The binder covers a largely helical surface of Crh, an HPr-like protein from Bacillaceae. Nonpolar side chains lie there beside small polar ones, with loops along the edges. The binder is a nanobody, and both chains are numbered sequentially, without an antibody numbering scheme.

Target sequence: MVEKTVVVGVEPGLQASAAAGFVQKANSFAAEIFLEKNNRRVNAKSIMGLLSLAVASGETVTLIGDGADDQAGIDALTAFLTEPTKV

Starting nanobody: QVQLVESGGGLVQPGGRLRLSCAASGFISDLDMMQWYRQSPGTERELVAAIILKIDLTDYGDSVKGRFTISRDNAKTTVYLEMNSLKPEDTATYYCSATAGYNEYWGRGTQVTVSS

Predicted complex (target, then binder):
């Protein structure tokens, strides 16, 4: 099990295509992955759950991974969250 | 650059079914996600269902899970919302939405009314 706290750098946050991309990447890992903000934890592989958090750029969130590839998953999603939007 | 046209709304009795369609046209190759929202007068707009187009991942709001199904055709130009076991509280204007990069596109909406 891996936990990591991340400051969100993608603009405008986890909305629209950024949210879709995050969920798509999370679904490429076998580990269970959760995203937590303000003590609300959602499944990072669920688009409805993710959008419900309303994560904005500059906010602090916690990634939680549990499974065989949990570290690889958390590393990839951390990079996703901290990279400036490419488009 | 993307136009969305909803159809299939109407008046139906409780327990009935409807199928909504959302036809997408224009520059549709870059669409990432398509969604159905609904709104009743005096309420906030509610996300009902979504599909991530590249992986066909679907998800639903709790109020409709098990009753509604989002899907798309083989040509991937039309998205559907199959609505079963309709209840009076499902009465709303249903909107189709699509996202591509930072852009969001919206249809005009179609009215669904569930009443005796």
């Amino acid at each position: 099990m891996v936990e990591k706290t991340v400051v969100v750098g993608v603009e405008p946050g986890l909305q629209a295509s950024a949210a879709a991309g995050f969920v798509q990447k999370a679904n490429s890992f076998a580990a269970e992955i959760f995203l937590e903000k303000n003590n609300r934890r959602v499944n990072a592989k669920s688009i409805m759950g993710l959008l419900s958090l309303a994560v904005a750029s500059g906010e602090t969130v916690t990634l939680i991974g549990d499974g065989a590839d949990d570290q690889a998953g958390i590393d990839a999603l951390t990079a996703f969250l901290t990279e400036p939007t490419k488009v | 650059q993307v136009q969305l046209v909803e159809s299939g709304g109407g008046l139906v009795q409780p327990g009935g079914r409807l199928r909504l369609s959302c036809a997408a046209s224009g520059f549709i190759s870059d669409l990432d996600m398509m969604q159905w929202y609904r709104q009743s007068p005096g309420t906030e707009r509610e996300l009902v269902a979504a599909i991530i187009l590249k992986i066909d991942l679907t998800d639903y709001g709790d109020s409709v899970k098990g009753r509604f199904t989002i899907s798309r055709d083989n040509a991937k130009t039309t998205v559907y919302l199959e609505m079963n076991s309709l209840k009076p509280e499902d009465t709303a204007t249903y909107y189709c939405s699509a996202t591509a990069g930072y852009n969001e596109y919206w249809g005009r909406g179609t009215q669904v009314t569930v009443s005796s």

Every structure and binding outcome here comes from computation, not measurement. Each step makes one or more replacements in the reference, the best nanobody so far, and is judged against it.

## Step 1

Q: Is predicted binding enhanced by p.Thr99Ser, in CDR3?

A: Yes, enhanced, and the variant becomes the reference. Serine keeps threonine's hydroxyl but lacks its methyl group. Both rest against target Ala16, so the contacts leave the gain unexplained.

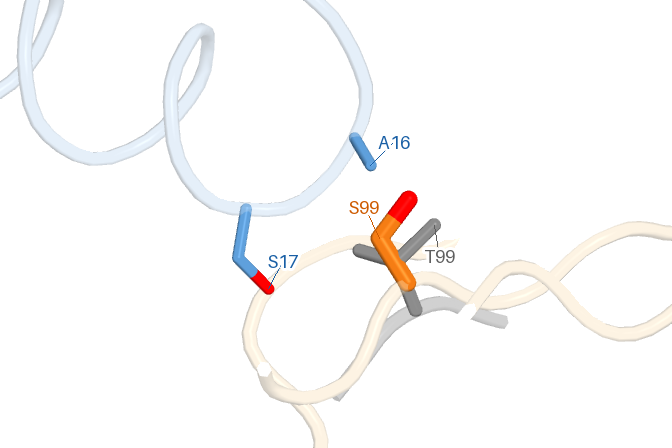
p.Thr99Ser near target Ala16 and Ser17, with the old side chain gray, the new one orange and target residues blue. Throughout, dashed lines are the polar contacts of just the one model drawn; only those that persist from model to model count as bonds in the text.

## Step 2

Q: Which way does p.Asp59Thr, in CDR2, shift predicted affinity?

A: Downward; affinity likely drops steeply. Binder Asp59 hydrogen-bonds to target Ser46 and the backbone of Met48, while lying against Ile47 and Met48. With threonine, no reliable complex is predicted. A neutral hydroxyl probably cannot stand in for the carboxylate.

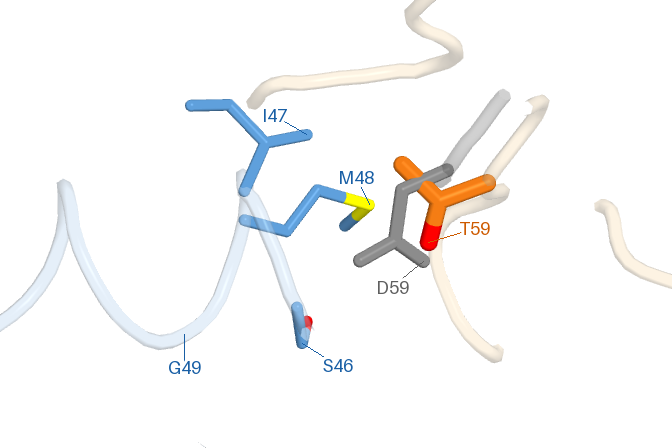
p.Asp59Thr near target Ser46, Ile47 and Met48.

## Step 3

Q: Is modelled binding worse or better with p.Asp32Ser+p.Tyr102Val?

A: Better, and both are carried forward. In CDR1, Ser32 keeps aspartate's contact and hydrogen bond with target Ser17, without the charge. In CDR3, Tyr102 lies against target Val87, whereas the compact Val102 meets Pro12, a reasonable nonpolar pairing. Neither replacement can be credited separately.

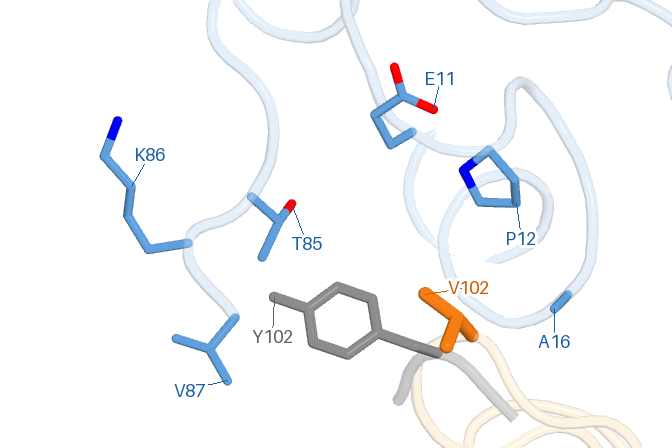
p.Tyr102Val near target Pro12, Ala16 and Val87.

## Step 4

Q: Does p.Lys54Tyr+p.Leu57Glu, in CDR2, enhance predicted binding?

A: No, it is greatly diminished. Lys54 only grazes target Gln24, while tyrosine settles against it. Leu57 brushes target Val23, Asn27 and Lys45; glutamate brushes just the last two. Binder Met33 gains contact with target Ala16 as binder Glu104 loses it. A charge near nonpolar Val23 may be costly, but this step cannot apportion the loss.

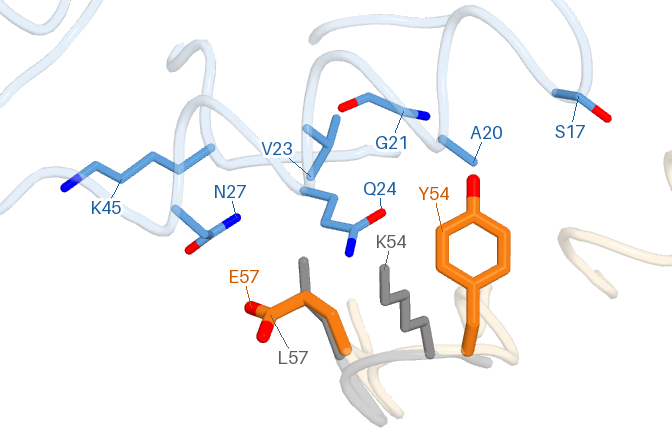
p.Lys54Tyr+p.Leu57Glu near target Val23, Gln24, Asn27 and Lys45.

## Step 5

Q: In which direction does p.Ser32Gly move computed affinity?

A: Downward; affinity likely drops. Glycine has no hydroxyl to bond with target Ser17, and merely skims it and Ala20. Binder Gly101 also loses its backbone-to-backbone hydrogen bond with Ser17, and binder Val102 leaves target Pro12. Ser32 may therefore help hold CDR3 in place.

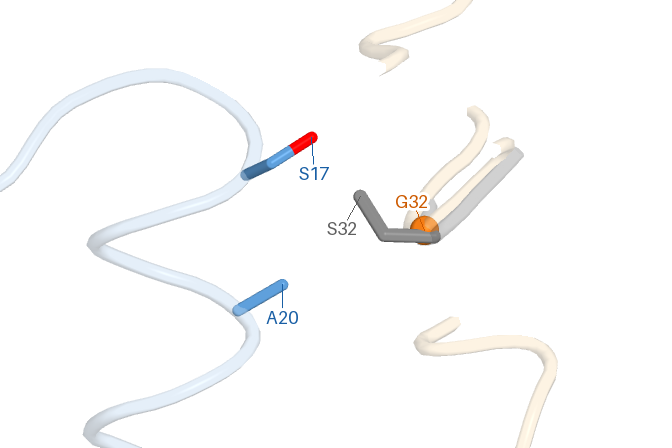
p.Ser32Gly near target Ser17 and Ala20.

## Step 6

Q: Is predicted binding worse or better with p.Asp59Tyr?

A: Much worse. Aspartate's hydrogen bonds to target Ser46 and the Met48 backbone give way to a complex that cannot be modelled with confidence. With both threonine and tyrosine faring badly, the site seems to need the short carboxylate itself.

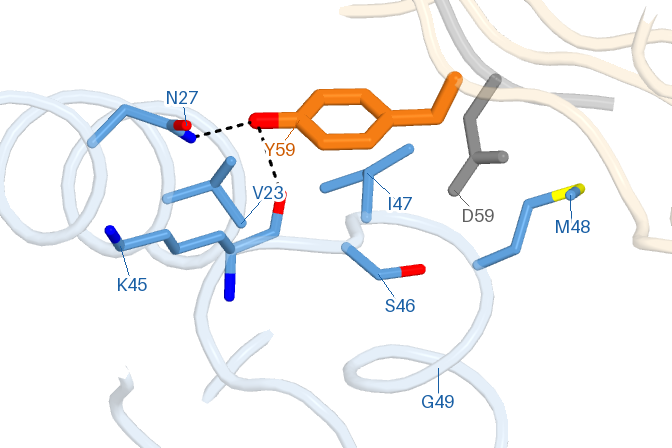
p.Asp59Tyr near target Ser46, Ile47 and Met48.

## Step 7

Q: Is modelled binding enhanced by p.Lys54Tyr alone?

A: No, diminished. Tyrosine again makes fuller contact with target Gln24 than lysine does. Binder Ala50 and Leu57 gain contact with target Ile47, while binder Met33 loses it. These shifts do not explain the decline, but the larger loss in step 4 suggests that Glu57 adds a penalty of its own.

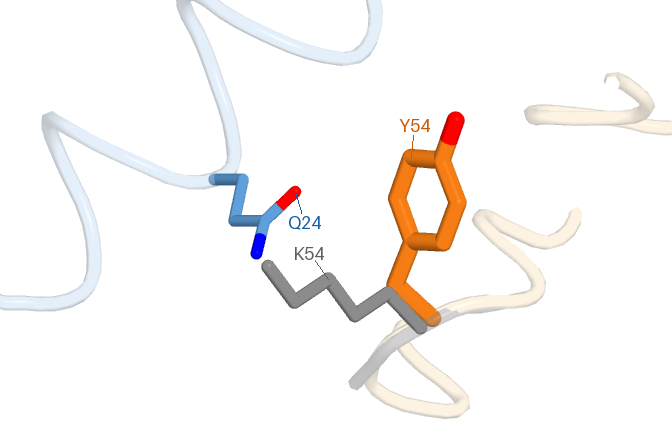
p.Lys54Tyr near target Gln24.

## Step 8

Q: Which way does p.Ile52Val, in CDR2, shift predicted affinity?

A: Neither direction; affinity is likely unchanged, and Ile52 stays. Isoleucine covers target Ala20, Val23 and Ile47; the shorter valine gives up Val23, which binder Leu57 picks up. Binder Met33 trades target Ala20 for Ala16 and Leu51, and binder Asp59 stops resting on Ile47. The neighbours appear to compensate for the missing carbon.

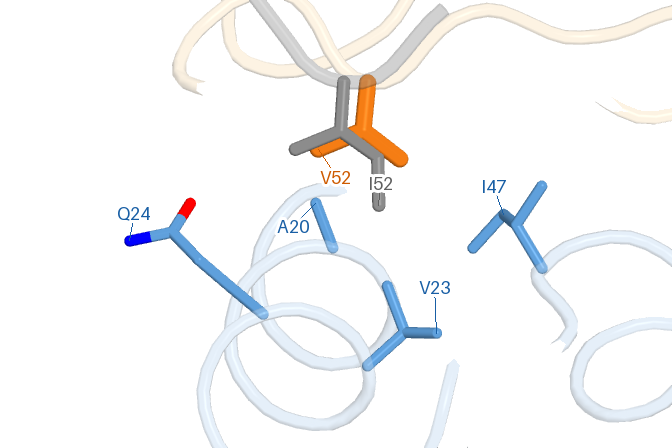
p.Ile52Val near target Ala20, Val23 and Ile47.

## Step 9

Q: Is computed binding worse or better with p.Ser99Phe?

A: Neither; it is about the same, so serine remains. The ring keeps serine's contact with target Ala16 and extends to Leu51. Binder Ala50 and Leu57 reach target Ile47, while binder Glu104 leaves Ala16. There is apparently room for bulk here, but no reward for it.

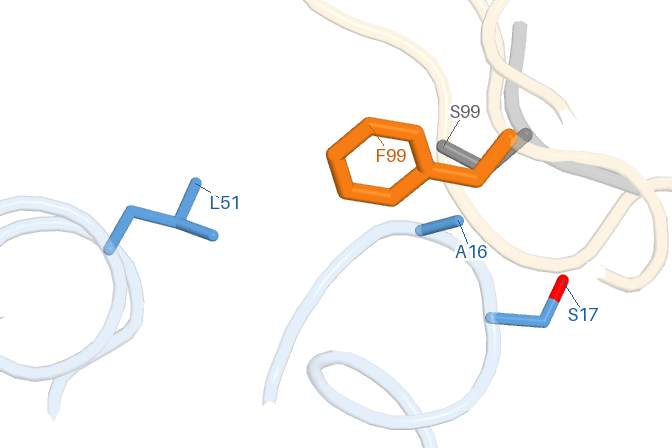
p.Ser99Phe near target Ala16 and Leu51.

## Step 10

Q: Does p.Ile52Phe enhance predicted binding?

A: No, it is sharply diminished. Phenylalanine touches target Ala20, Val23 and Ile47, just as isoleucine does, but binder Asp59 loses its hydrogen bond to the target's Met48 backbone. The larger ring may wedge the surfaces apart enough to disturb that bond.

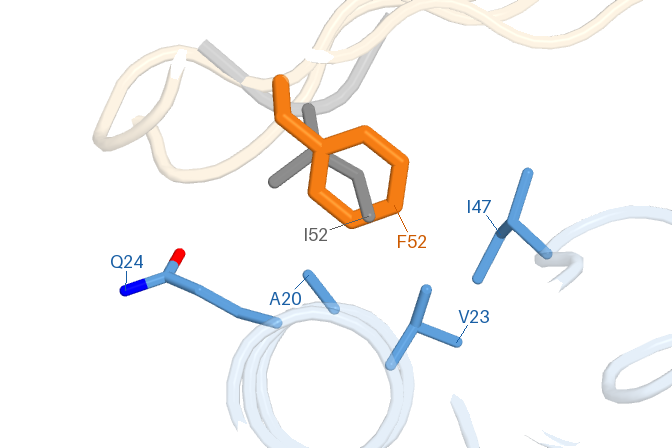
p.Ile52Phe near target Ala20, Val23 and Ile47.

## Step 11

Q: In which direction does p.Glu104Val, in CDR3, move modelled affinity?

A: Neither direction; affinity is likely unchanged, and the reference stands. Valine rests on target Ala16 as glutamate does, and binder Ala50 gains contact with target Ile47. Exchanging the charge for a nonpolar group brings no evident benefit.

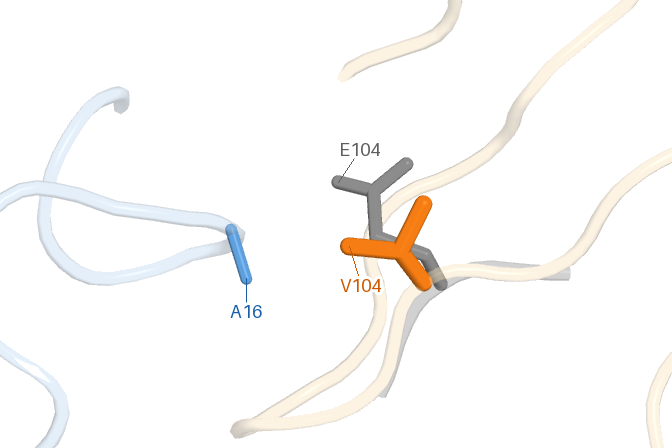
p.Glu104Val near target Ala16.

## Step 12

Q: Is predicted binding worse or better with p.Glu104Asn?

A: Better, and this becomes the reference. Asparagine keeps glutamate's contact with target Ala16. Binder Ala50 and Leu57 take over from Met33 against target Ile47, but that also happens in step 7, so it cannot alone explain the gain. Since valine brings no improvement, a short, neutral, polar side chain may be what suits this position.

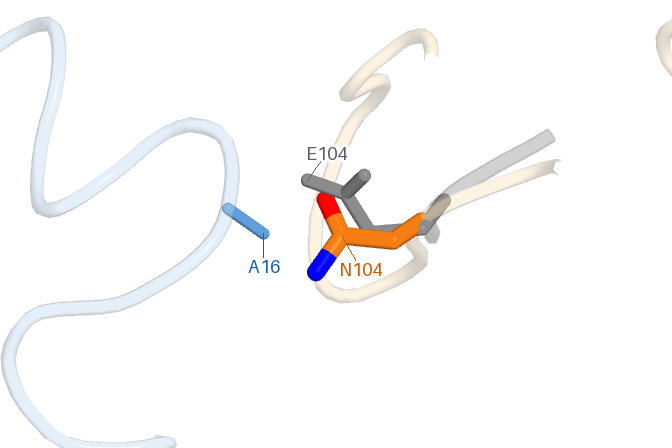
p.Glu104Asn near target Ala16.

## Step 13

Q: Is computed binding enhanced by p.Gly101Gln, in CDR3?

A: No, strongly diminished. Glycine's backbone hydrogen-bonds to target Ser17, including its backbone; glutamine only grazes Ala16 and Ser17. Binder Ser32 loses its bond to Ser17 too, and binder Met33 moves from target Ala20 to Ile47, which binder Ala50 leaves. Having no side chain probably lets glycine bring the loop close enough to bond.

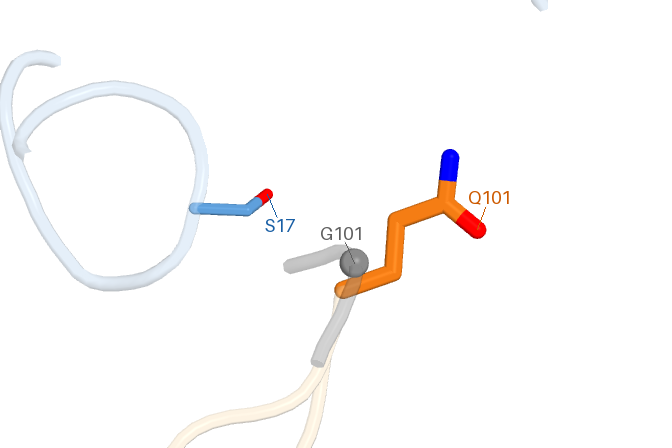
p.Gly101Gln near target Ser17.

## Step 14

Q: Which way does p.Ile52Glu shift predicted affinity?

A: Downward; affinity likely drops a long way. Isoleucine sits on target Ala20, Val23 and Ile47, whereas glutamate yields no trustworthy placement of the binder. Burying a carboxylate there would presumably strip away its water without offering a polar partner.

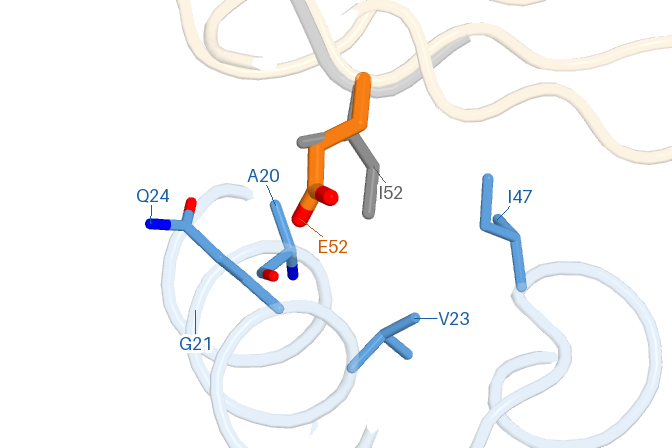
p.Ile52Glu, laid onto the earlier design's pose, near target Ala20, Val23 and Ile47.

## Step 15

Q: Is modelled binding worse or better with p.Ser32Val+p.Ser99Lys?

A: Far worse. Val32 still touches target Ser17 but cannot supply serine's hydrogen bond, and binder Gly101 loses its backbone-to-backbone bond there. Lys99 keeps serine's contact with target Ala16. Binder Met33 replaces Ala50 and Leu57 against target Ile47. The damage around Ser17 echoes step 5, although lysine may share the blame.

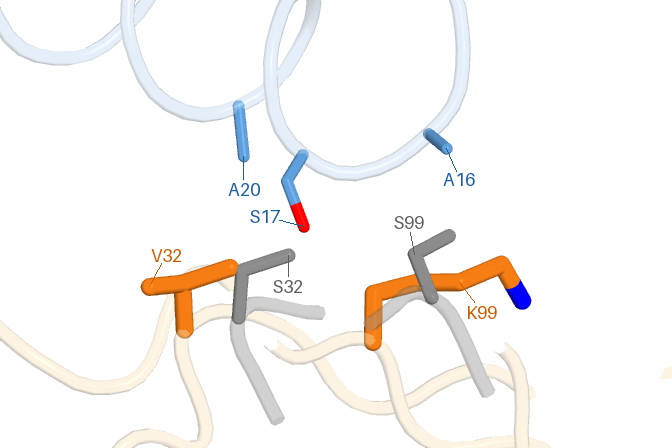
p.Ser32Val+p.Ser99Lys near target Ala16, Ser17 and Ala20.

## Step 16

Q: Does p.Leu57Ile+p.Ser99Val enhance predicted binding?

A: No, it is diminished. Leu57 rests on target Ile47, while isoleucine meets the polar Asn27 instead. Val99 keeps serine's contact with target Ala16, but binder Asn104 loses its own, and binder Met33 replaces Ala50 against Ile47. Both new side chains branch close to the backbone, and either could be the poorer fit.

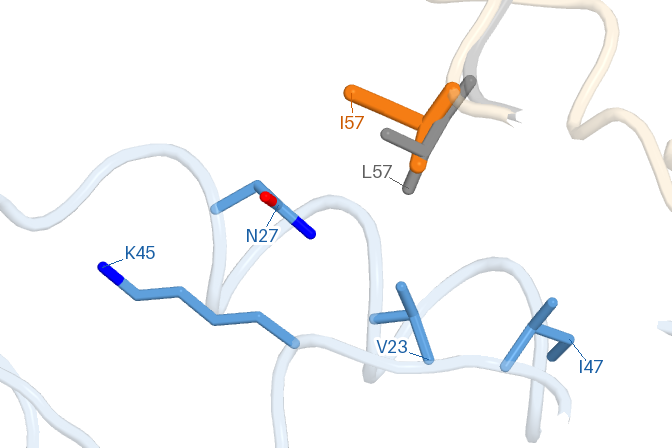
p.Leu57Ile near target Val23, Asn27, Lys45 and Ile47.

## Step 17

Q: In which direction does p.Leu31Ile, in CDR1, move computed affinity?

A: Neither direction; affinity is likely unchanged, and leucine stays. Neither side chain makes lasting contact with the target, which probably explains why the exchange matters so little.

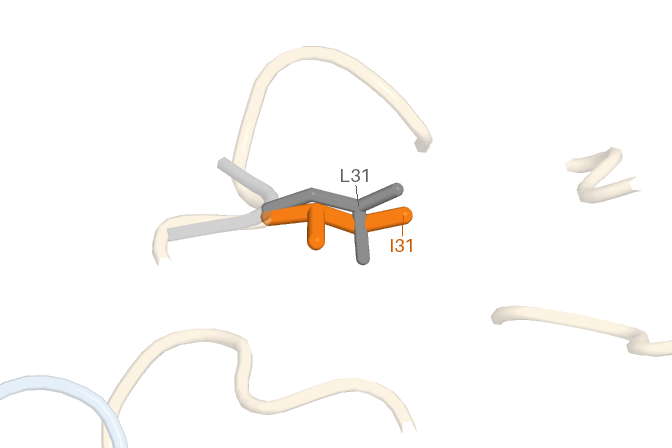
p.Leu31Ile, with no target residue close enough to be drawn.

## Step 18

Q: Is predicted binding worse or better with p.Ser29Glu+p.Asp30Gly, in CDR1?

A: Neither; it is about the same, and the pair is not kept. Position 29 has no persistent target contact with either side chain, and Gly30 gives up only aspartate's faint touch on target Ser17. This stretch seems peripheral to the interface.

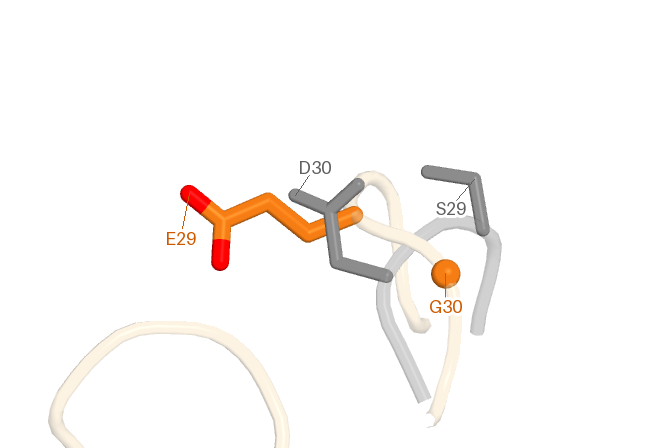
p.Ser29Glu+p.Asp30Gly, with no target residue close enough to be drawn.

## The resulting design

The best design is the reference from step 12, carrying p.Asp32Ser+p.Thr99Ser+p.Tyr102Val+p.Glu104Asn. Its predicted binding is far better than that of the starting nanobody, though the modelled interface is only moderately confident.

Final nanobody: QVQLVESGGGLVQPGGRLRLSCAASGFISDLSMMQWYRQSPGTERELVAAIILKIDLTDYGDSVKGRFTISRDNAKTTVYLEMNSLKPEDTATYYCSASAGVNNYWGRGTQVTVSS

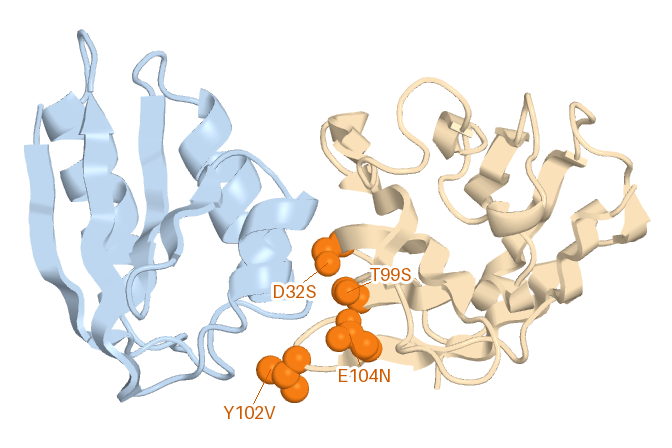
The whole final complex, with the target pale blue, the binder pale orange and side chains that differ from the start as orange spheres.

## What this target wants

The predictions favor two polar anchors around a nonpolar core. At one, binder Asp59 hydrogen-bonds to target Ser46 and the backbone of Ile47 and Met48; neither threonine nor tyrosine can replace it. At the other, target Ser17 is best met by Gly101 and a small hydrogen-bonding side chain at binder position 32, here serine.

Between them, target Ala20, Val23 and Ile47 favor a medium aliphatic side chain at binder position 52, either isoleucine or valine. Binder Met33, Ala50 and Leu57 surround this core, while binder Leu47 covers target Met48 and binder Ile55 meets target Gln24. Beside target Ala16, the predictions favor binder Ser99 and Asn104, although phenylalanine at 99 is tolerated. Binder Val102 meets target Pro12, but its separate contribution is unknown.

The predictions argue against a ring or a carboxylate at binder position 52, tyrosine at 54, glutamine at 101, losing the hydrogen bond at 32 and, less certainly, glutamate at 57. The replacements tried at 29 to 31 make little difference. Extra contact alone is a poor guide here, and preserving the hydrogen bonds at both anchors appears to matter more.